# Mutating a minibinder against a TrmB family regulator

The target was a TrmB family transcriptional regulator from Nitrososphaerota.

Target sequence: MRPEVRRCLISEVCLTPEQADVYLLVNVEGRMDAAGMAARLGITSEDARRLADSLVNLGGFIEYDQTRYEAMHPRFTAVNMYRRACERRGVPFGRNKDVDNIGVELERPYEDARTNMASRGSR

Starting binder sequence: MNREIIEEVELMIEKVEPGAIPKSILKSALISILTMTEEEAEEFLEYFREGVDEPYFTQEDVDELERLWRKKKAQ

Computed backbone of the complex, before any changes:
Amino acid sequence: MRPEVRRCLISEVCLTPEQADVYLLVNVEGRMDAAGMAARLGITSEDARRLADSLVNLGGFIEYDQTRYEAMHPRFTAVNMYRRACERRGVPFGRNKDVDNIGVELERPYEDARTNMASRGSR
Amino acid sequence: MNREIIEEVELMIEKVEPGAIPKSILKSALISILTMTEEEAEEFLEYFREGVDEPYFTQEDVDELERLWRKKKAQ
């Protein structure tokens, strides 16, 4: 659906392909537990939990409750994960339009998912 | 993230005057920045102050996010 966004998550934000897929899924579809991620991606619940935990550590997700993860707004999380990648790589944290574009491309589906499903039920 | 912290953020956001950015998005931004060290948060905010996407995130939005962040950290 957004192959250039996925590519930039891998090349610029330095996510693994698996991390990028989990990040995109939860951004686009809303807060989710590991079993839900596993079902949608065709992976084990154990792998889904490991990947989601890694995204919490990178600043892409939060632990919403004991079982569910939530993606924070991609305009912020993509930049923060990129900043941390720059730090790990020893390169300056400078303006990156490809990283900015990740958030721009994802904001509408991110907002739609929360308006249509989780936001009505959870406020 | 601790549910108690999320609930405290919701109360803070409830009192904010509506801006260019919806309150639900402001809540998400504040929760995100609260997961950072102070140094990380300052670099992050500066990135957005220099951003080219100002119609979506105005300088006033970034100022409000910084104000809320500093208010919460002062507790």

All structures and binding outcomes described here were computed, not measured.

## Round 1: G51Y

Binder Gly51, in a loop, only grazed target Arg95. With tyrosine there, the design scored level with the starting baseline, which was retained. The ring packed against Arg95 and contacts appeared elsewhere, evidently without net benefit.

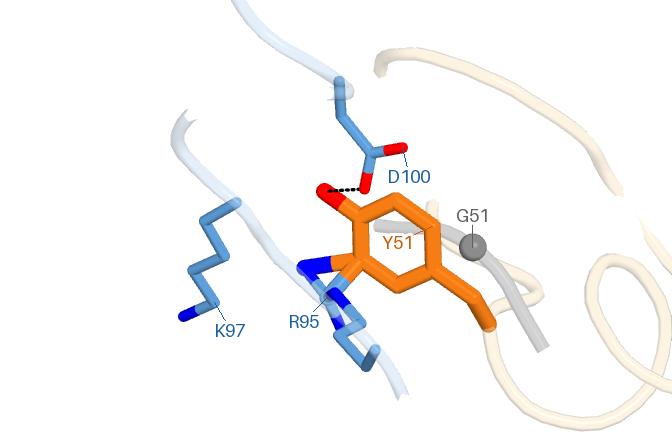
G51Y near target Arg95, Lys97 and Asp100, with the old residue gray, the new one orange and target residues blue. The close-ups each come from a single predicted structure, whose polar contacts are dashed; the description keeps to bonds found in a majority of the models.

## Round 2: F48L

Binder Phe48, in helix 3, lay against target Phe76 and Val79. Leucine left predicted binding essentially unchanged and was not adopted. It touched only Phe76, suggesting that a smaller hydrophobic side chain could suffice.

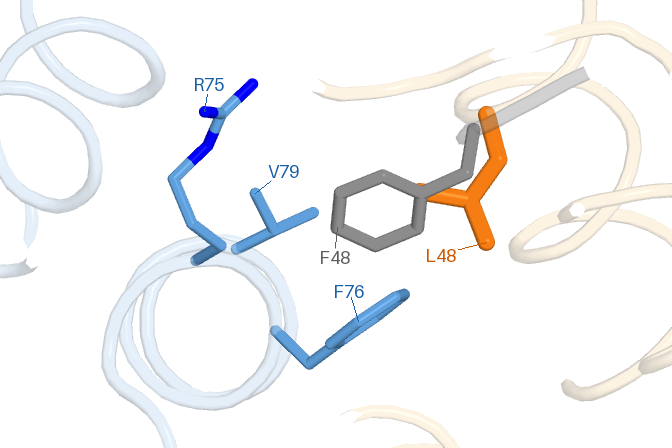
F48L beside target Arg75, Phe76 and Val79.

## Round 3: I25M and Y56L

Binder Ile25, in helix 2, touched target His73, while the binder's loop residue Tyr56 met target Arg75 and Glu107. The modelled interaction got stronger, and both mutations entered the baseline. Met25 reached target Phe76 as well as His73, and Leu56 kept only Arg75. Flexible methionine may have fitted the aromatic patch better, but neither mutation was tested alone.

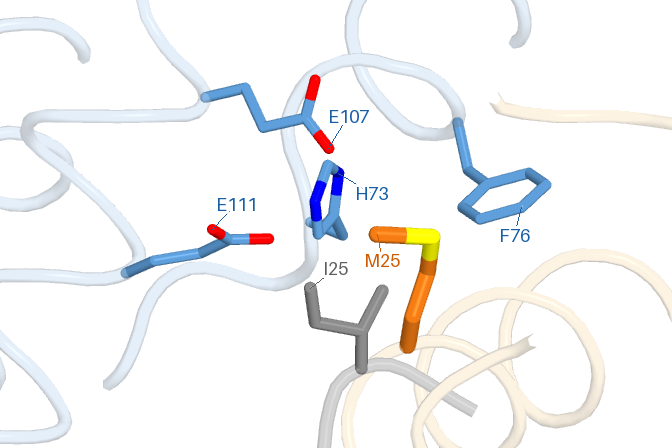
I25M with target His73, Phe76, Glu107 and Glu111.

## Round 4: M36E

The binder's loop residue Met36 rested on target Arg83. Glutamate scored below the baseline and was dropped, despite forming salt bridges with target Arg83 and Arg84 and a hydrogen bond to Asn80. These may not have repaid the lost nonpolar packing and the cost of stripping water from a carboxylate.

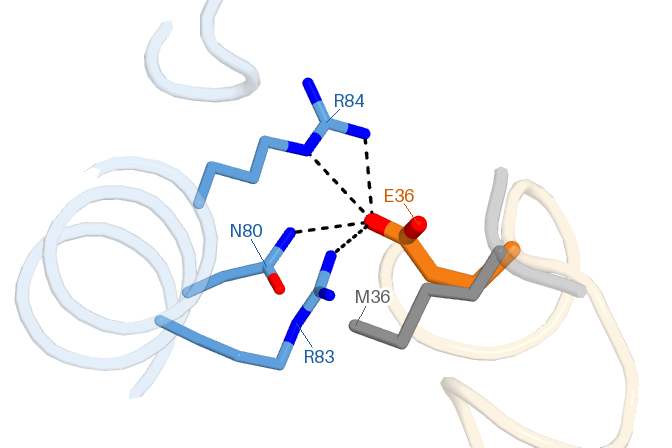
M36E near target Asn80, Arg83 and Arg84.

## Round 5: E40Q and E42K

In binder helix 3, Glu40 paired with target Arg83 but sat near the like-charged target Glu87; Glu42 had no stable target contact. The mutations were predicted to strengthen binding greatly, and both were kept. Gln40 gave up the salt bridge and hydrogen-bonded to Glu87, while Lys42 found no lasting partner. Relief of repulsion was a plausible cause, although Lys42 could have contributed through overall charge.

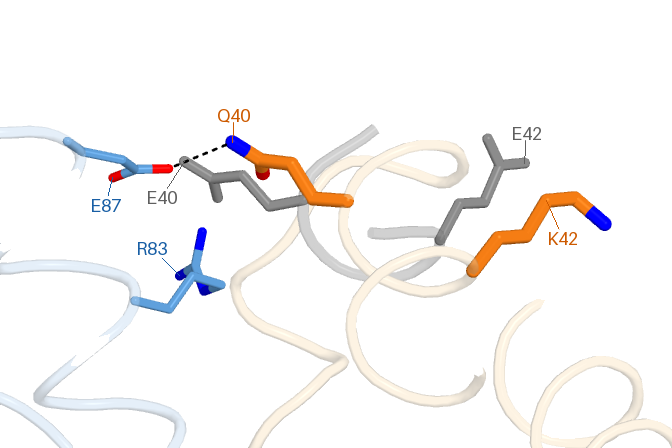
E40Q and E42K with target Arg83 and Glu87.

## Round 6: F48I and E50Q

In binder helix 3, Phe48 now touched target Arg75, Phe76 and Val79, and Glu50 brushed target Arg95. The pair came out far behind in the prediction and was discarded. Ile48 retained only Phe76. Gln50 gained a backbone hydrogen bond to Arg95, while binder Tyr47 lost its own. Since leucine had been tolerated earlier, isoleucine's branching near the backbone may have mattered, though E50Q could share the blame.

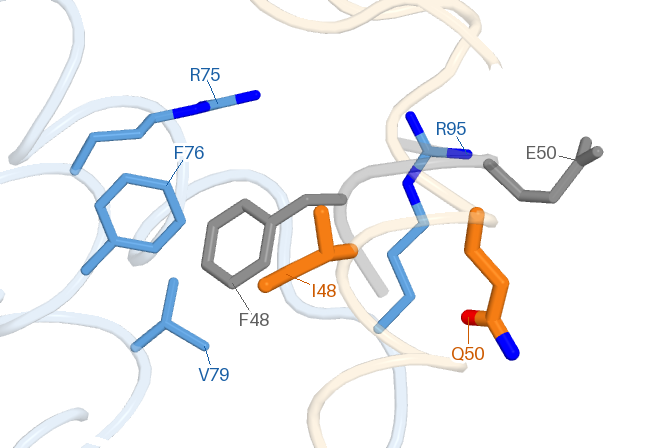
F48I and E50Q with target Arg75, Phe76, Val79 and Arg95.

## Round 7: I6M and E46P

Binder Ile6, in helix 1, contacted target Ile62; binder Glu46, in helix 3, had no regular partner. The modelled interaction became much weaker, and the baseline stood. The binder could not be placed reliably, so contacts offered no explanation. Proline, lacking a backbone amide hydrogen, may have disrupted helix 3.

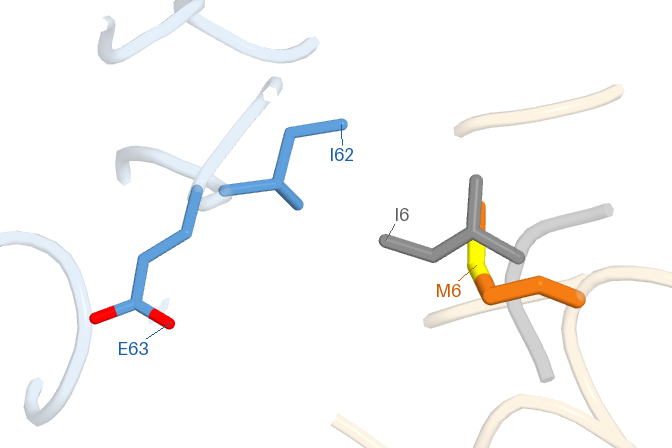
I6M near target Ile62 and Glu63.

## Round 8: S28Q and E43I

Binder Ser28, in helix 2, touched target His73 and Phe76 and hydrogen-bonded to the His73 backbone. Binder Glu43, in helix 3, leaned on target Phe93. The prediction was about even, and neither mutation was kept. The binder shifted: Gln28 met target Met72 and Phe76, Ile43 had no steady partner, and binder Phe44 reached target Arg83 and Phe93. Gains and losses apparently cancelled.

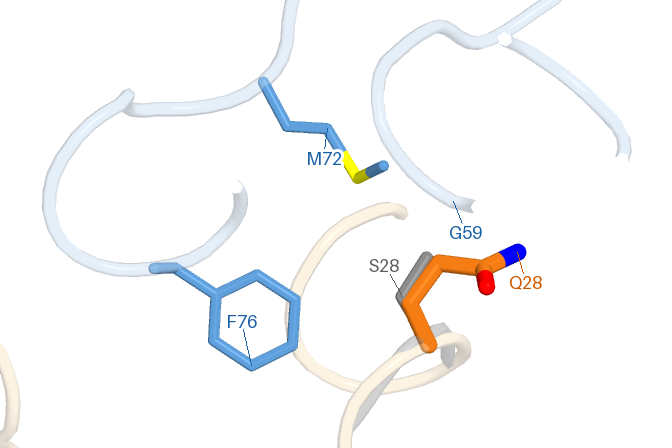
S28Q near target Gly59, Met72 and Phe76, with the old binder superimposed on the new pose.

## Round 9: I31L

Binder Ile31, in helix 2, sat against target Met72. Leucine scored above the baseline and was carried forward. Its partner was still Met72, so no new contact explained the gain. A closer fit or leucine's greater preference for helices could have been responsible.

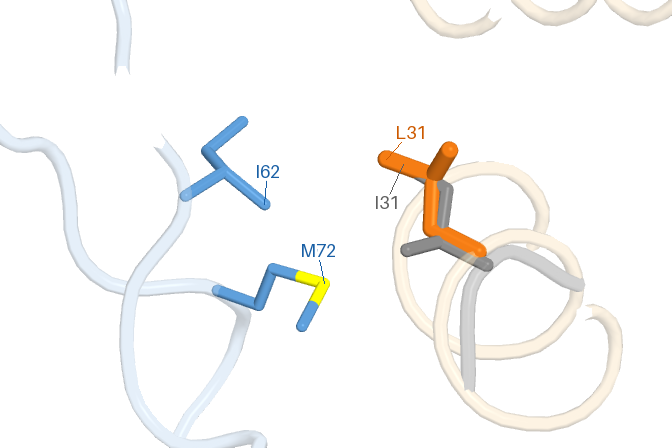
I31L beside target Ile62 and Met72.

## Round 10: A29S

Binder Ala29, in helix 2, abutted target Phe76. Serine was predicted to weaken binding sharply and was rejected. It still touched Phe76, but binder Ser28 and Leu56 lost that ring, and binder Phe48 lost target Arg75. A hydroxyl in this nonpolar spot probably unsettled the surrounding packing.

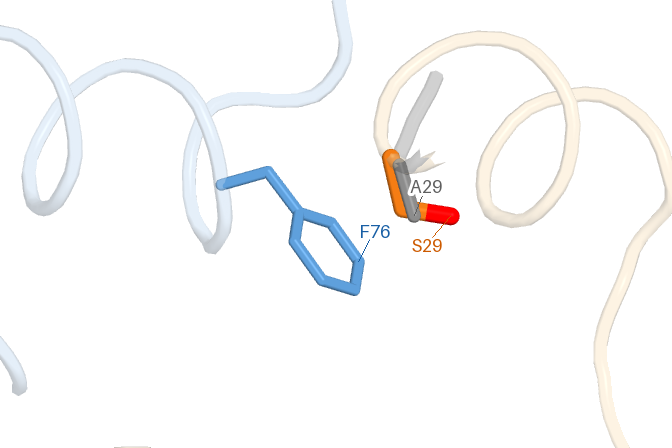
A29S beside target Phe76.

## Round 11: I6Y and A29M

Binder Ile6 and Ala29 touched target Ile62 and Phe76, respectively. The double mutant scored far below the baseline and was set aside. Tyr6 scarcely reached Ile62. Met29 kept Phe76, but binder Ser28 lost its packing against target His73 and Phe76, and binder Leu31 left target Met72. Either larger side chain might have wedged the surfaces apart.

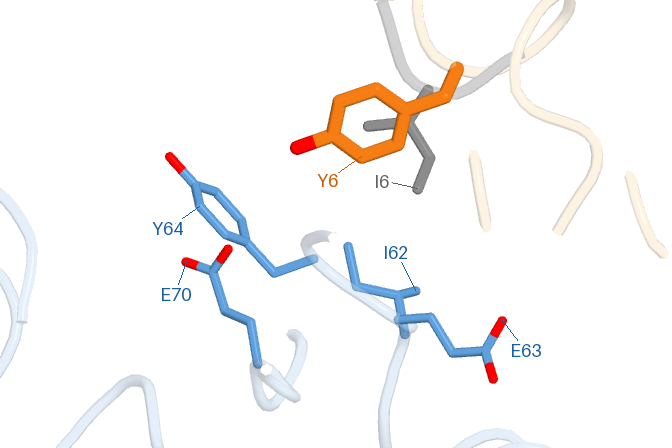
I6Y with target Ile62, Glu63, Tyr64 and Glu70.

## Round 12: R3M

Binder Arg3, in helix 1, hydrogen-bonded to the backbone of target Tyr64. Methionine came out behind in the prediction, so arginine stayed. Met3 packed against target Tyr64 and Asp65, which apparently did not make up for the lost hydrogen bond.

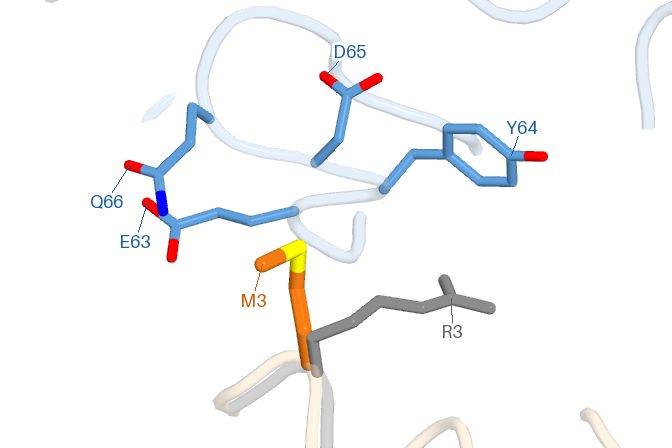
R3M near target Glu63, Tyr64, Asp65 and Gln66.

## Round 13: L31Y and E50W

Binder Leu31 contacted target Met72, and binder Glu50 skimmed target Arg95. With both made aromatic, the modelled interaction got far weaker, and neither mutation was retained. Tyr31 touched target Ile62 and Met72, and Trp50 lay against Arg95. The added contacts did not explain the decline, though crowding was possible.

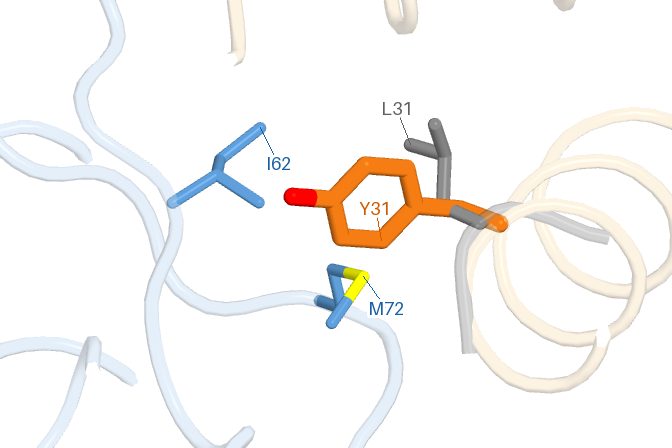
L31Y beside target Ile62 and Met72.

## Round 14: M36D

Binder Met36 still lay along target Arg83. Aspartate was predicted to weaken binding and was not kept. It formed a salt bridge with Arg83, while binder Gln40 lost target Glu87 and binder Phe44 lost target Phe76. As with glutamate, charge pairing seemed a poor substitute for methionine's packing.

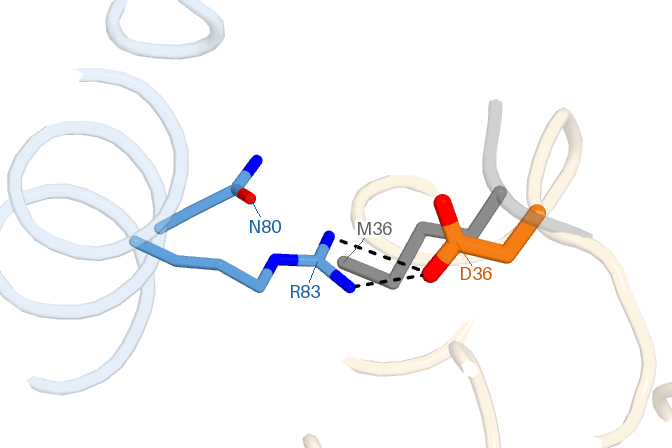
M36D near target Asn80 and Arg83.

## Round 15: R3V and E43K

Binder Arg3 bonded to the target's Tyr64 backbone, and binder Glu43 rested on target Phe93. This variant fell far behind in the prediction, leaving the baseline intact. Val3 made no lasting contact, and Lys43 hardly met Phe93. Both losses may have counted, but their shares could not be separated.

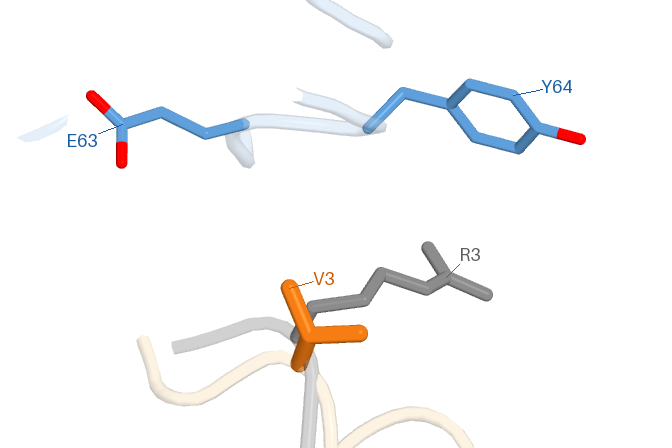
R3V near target Glu63 and Tyr64.

## Round 16: F48Q and E50D

Binder Phe48 spanned target Arg75, Phe76 and Val79, while binder Glu50 just reached target Arg95. The pair scored below the baseline and was dropped. Gln48 kept Phe76 and hydrogen-bonded to the Arg75 backbone but lost Val79; Asp50 remained marginal. A polar amide probably suited this hydrophobic patch less well, although E50D may have contributed.

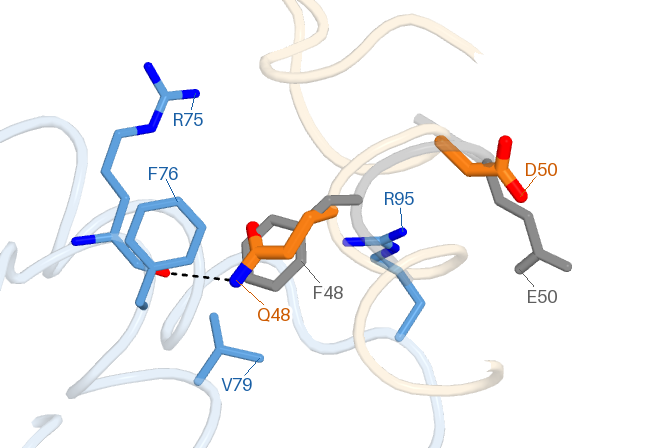
F48Q and E50D with target Arg75, Phe76, Val79 and Arg95.

## Round 17: L56N and K71E

The binder's loop residue Leu56 touched target Arg75 and Phe76; binder Lys71, in helix 4, had no stable partner. The modelled interaction weakened, and both mutations were rejected. Neither new residue engaged the target steadily, and binder Ser28 and Phe48 lost Phe76 and Arg75, respectively. Lost leucine packing seemed the likelier cause, though the charge reversal could also have mattered.

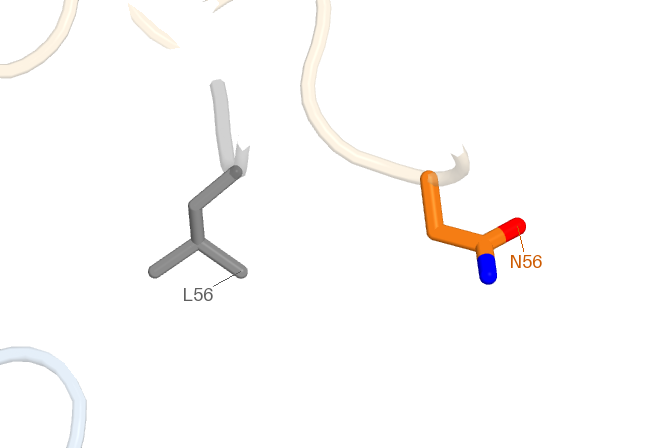
L56N, with the old binder superimposed on the new pose.

## The final design and what the predictions favored

The best design was the baseline from round 9. It carried I25M, I31L, E40Q, E42K and Y56L, and scored far above the start with a confidently predicted interface.

Final binder sequence: MNREIIEEVELMIEKVEPGAIPKSMLKSALLSILTMTEEQAKEFLEYFREGVDEPLFTQEDVDELERLWRKKKAQ

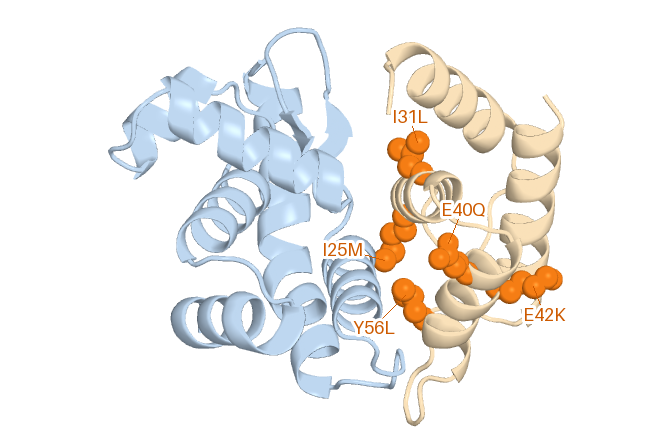
The final complex, with the target pale blue, the binder pale orange and side chains differing from the start as orange spheres.

The predictions favored a close-fitting, largely nonpolar surface around target Met72, His73, Phe76 and Val79. On the binder, this meant a small alanine at 29, leucine at 31, phenylalanine or possibly leucine at 48, and Met25 together with Leu56. Binder Phe44, Tyr47 and Phe57 also carried the interface but were never mutated; Tyr47 combined packing with hydrogen bonds to target Arg95, Asn96 and Asp100.

Around that core, the predictions preferred binder Arg3 as a donor to the target's Tyr64 backbone, and Met36 against target Arg83. Near target Glu87, they favored neutral binder Gln40, tested only with Lys42.

They disfavored serine at binder position 29 and acids at 36, even when salt bridges formed. Paired mutations also argued, less conclusively, against bulk at 6, 29 and 31, polar residues at 48 and 56, and proline in helix 3. Extra contacts alone were a poor guide to predicted binding.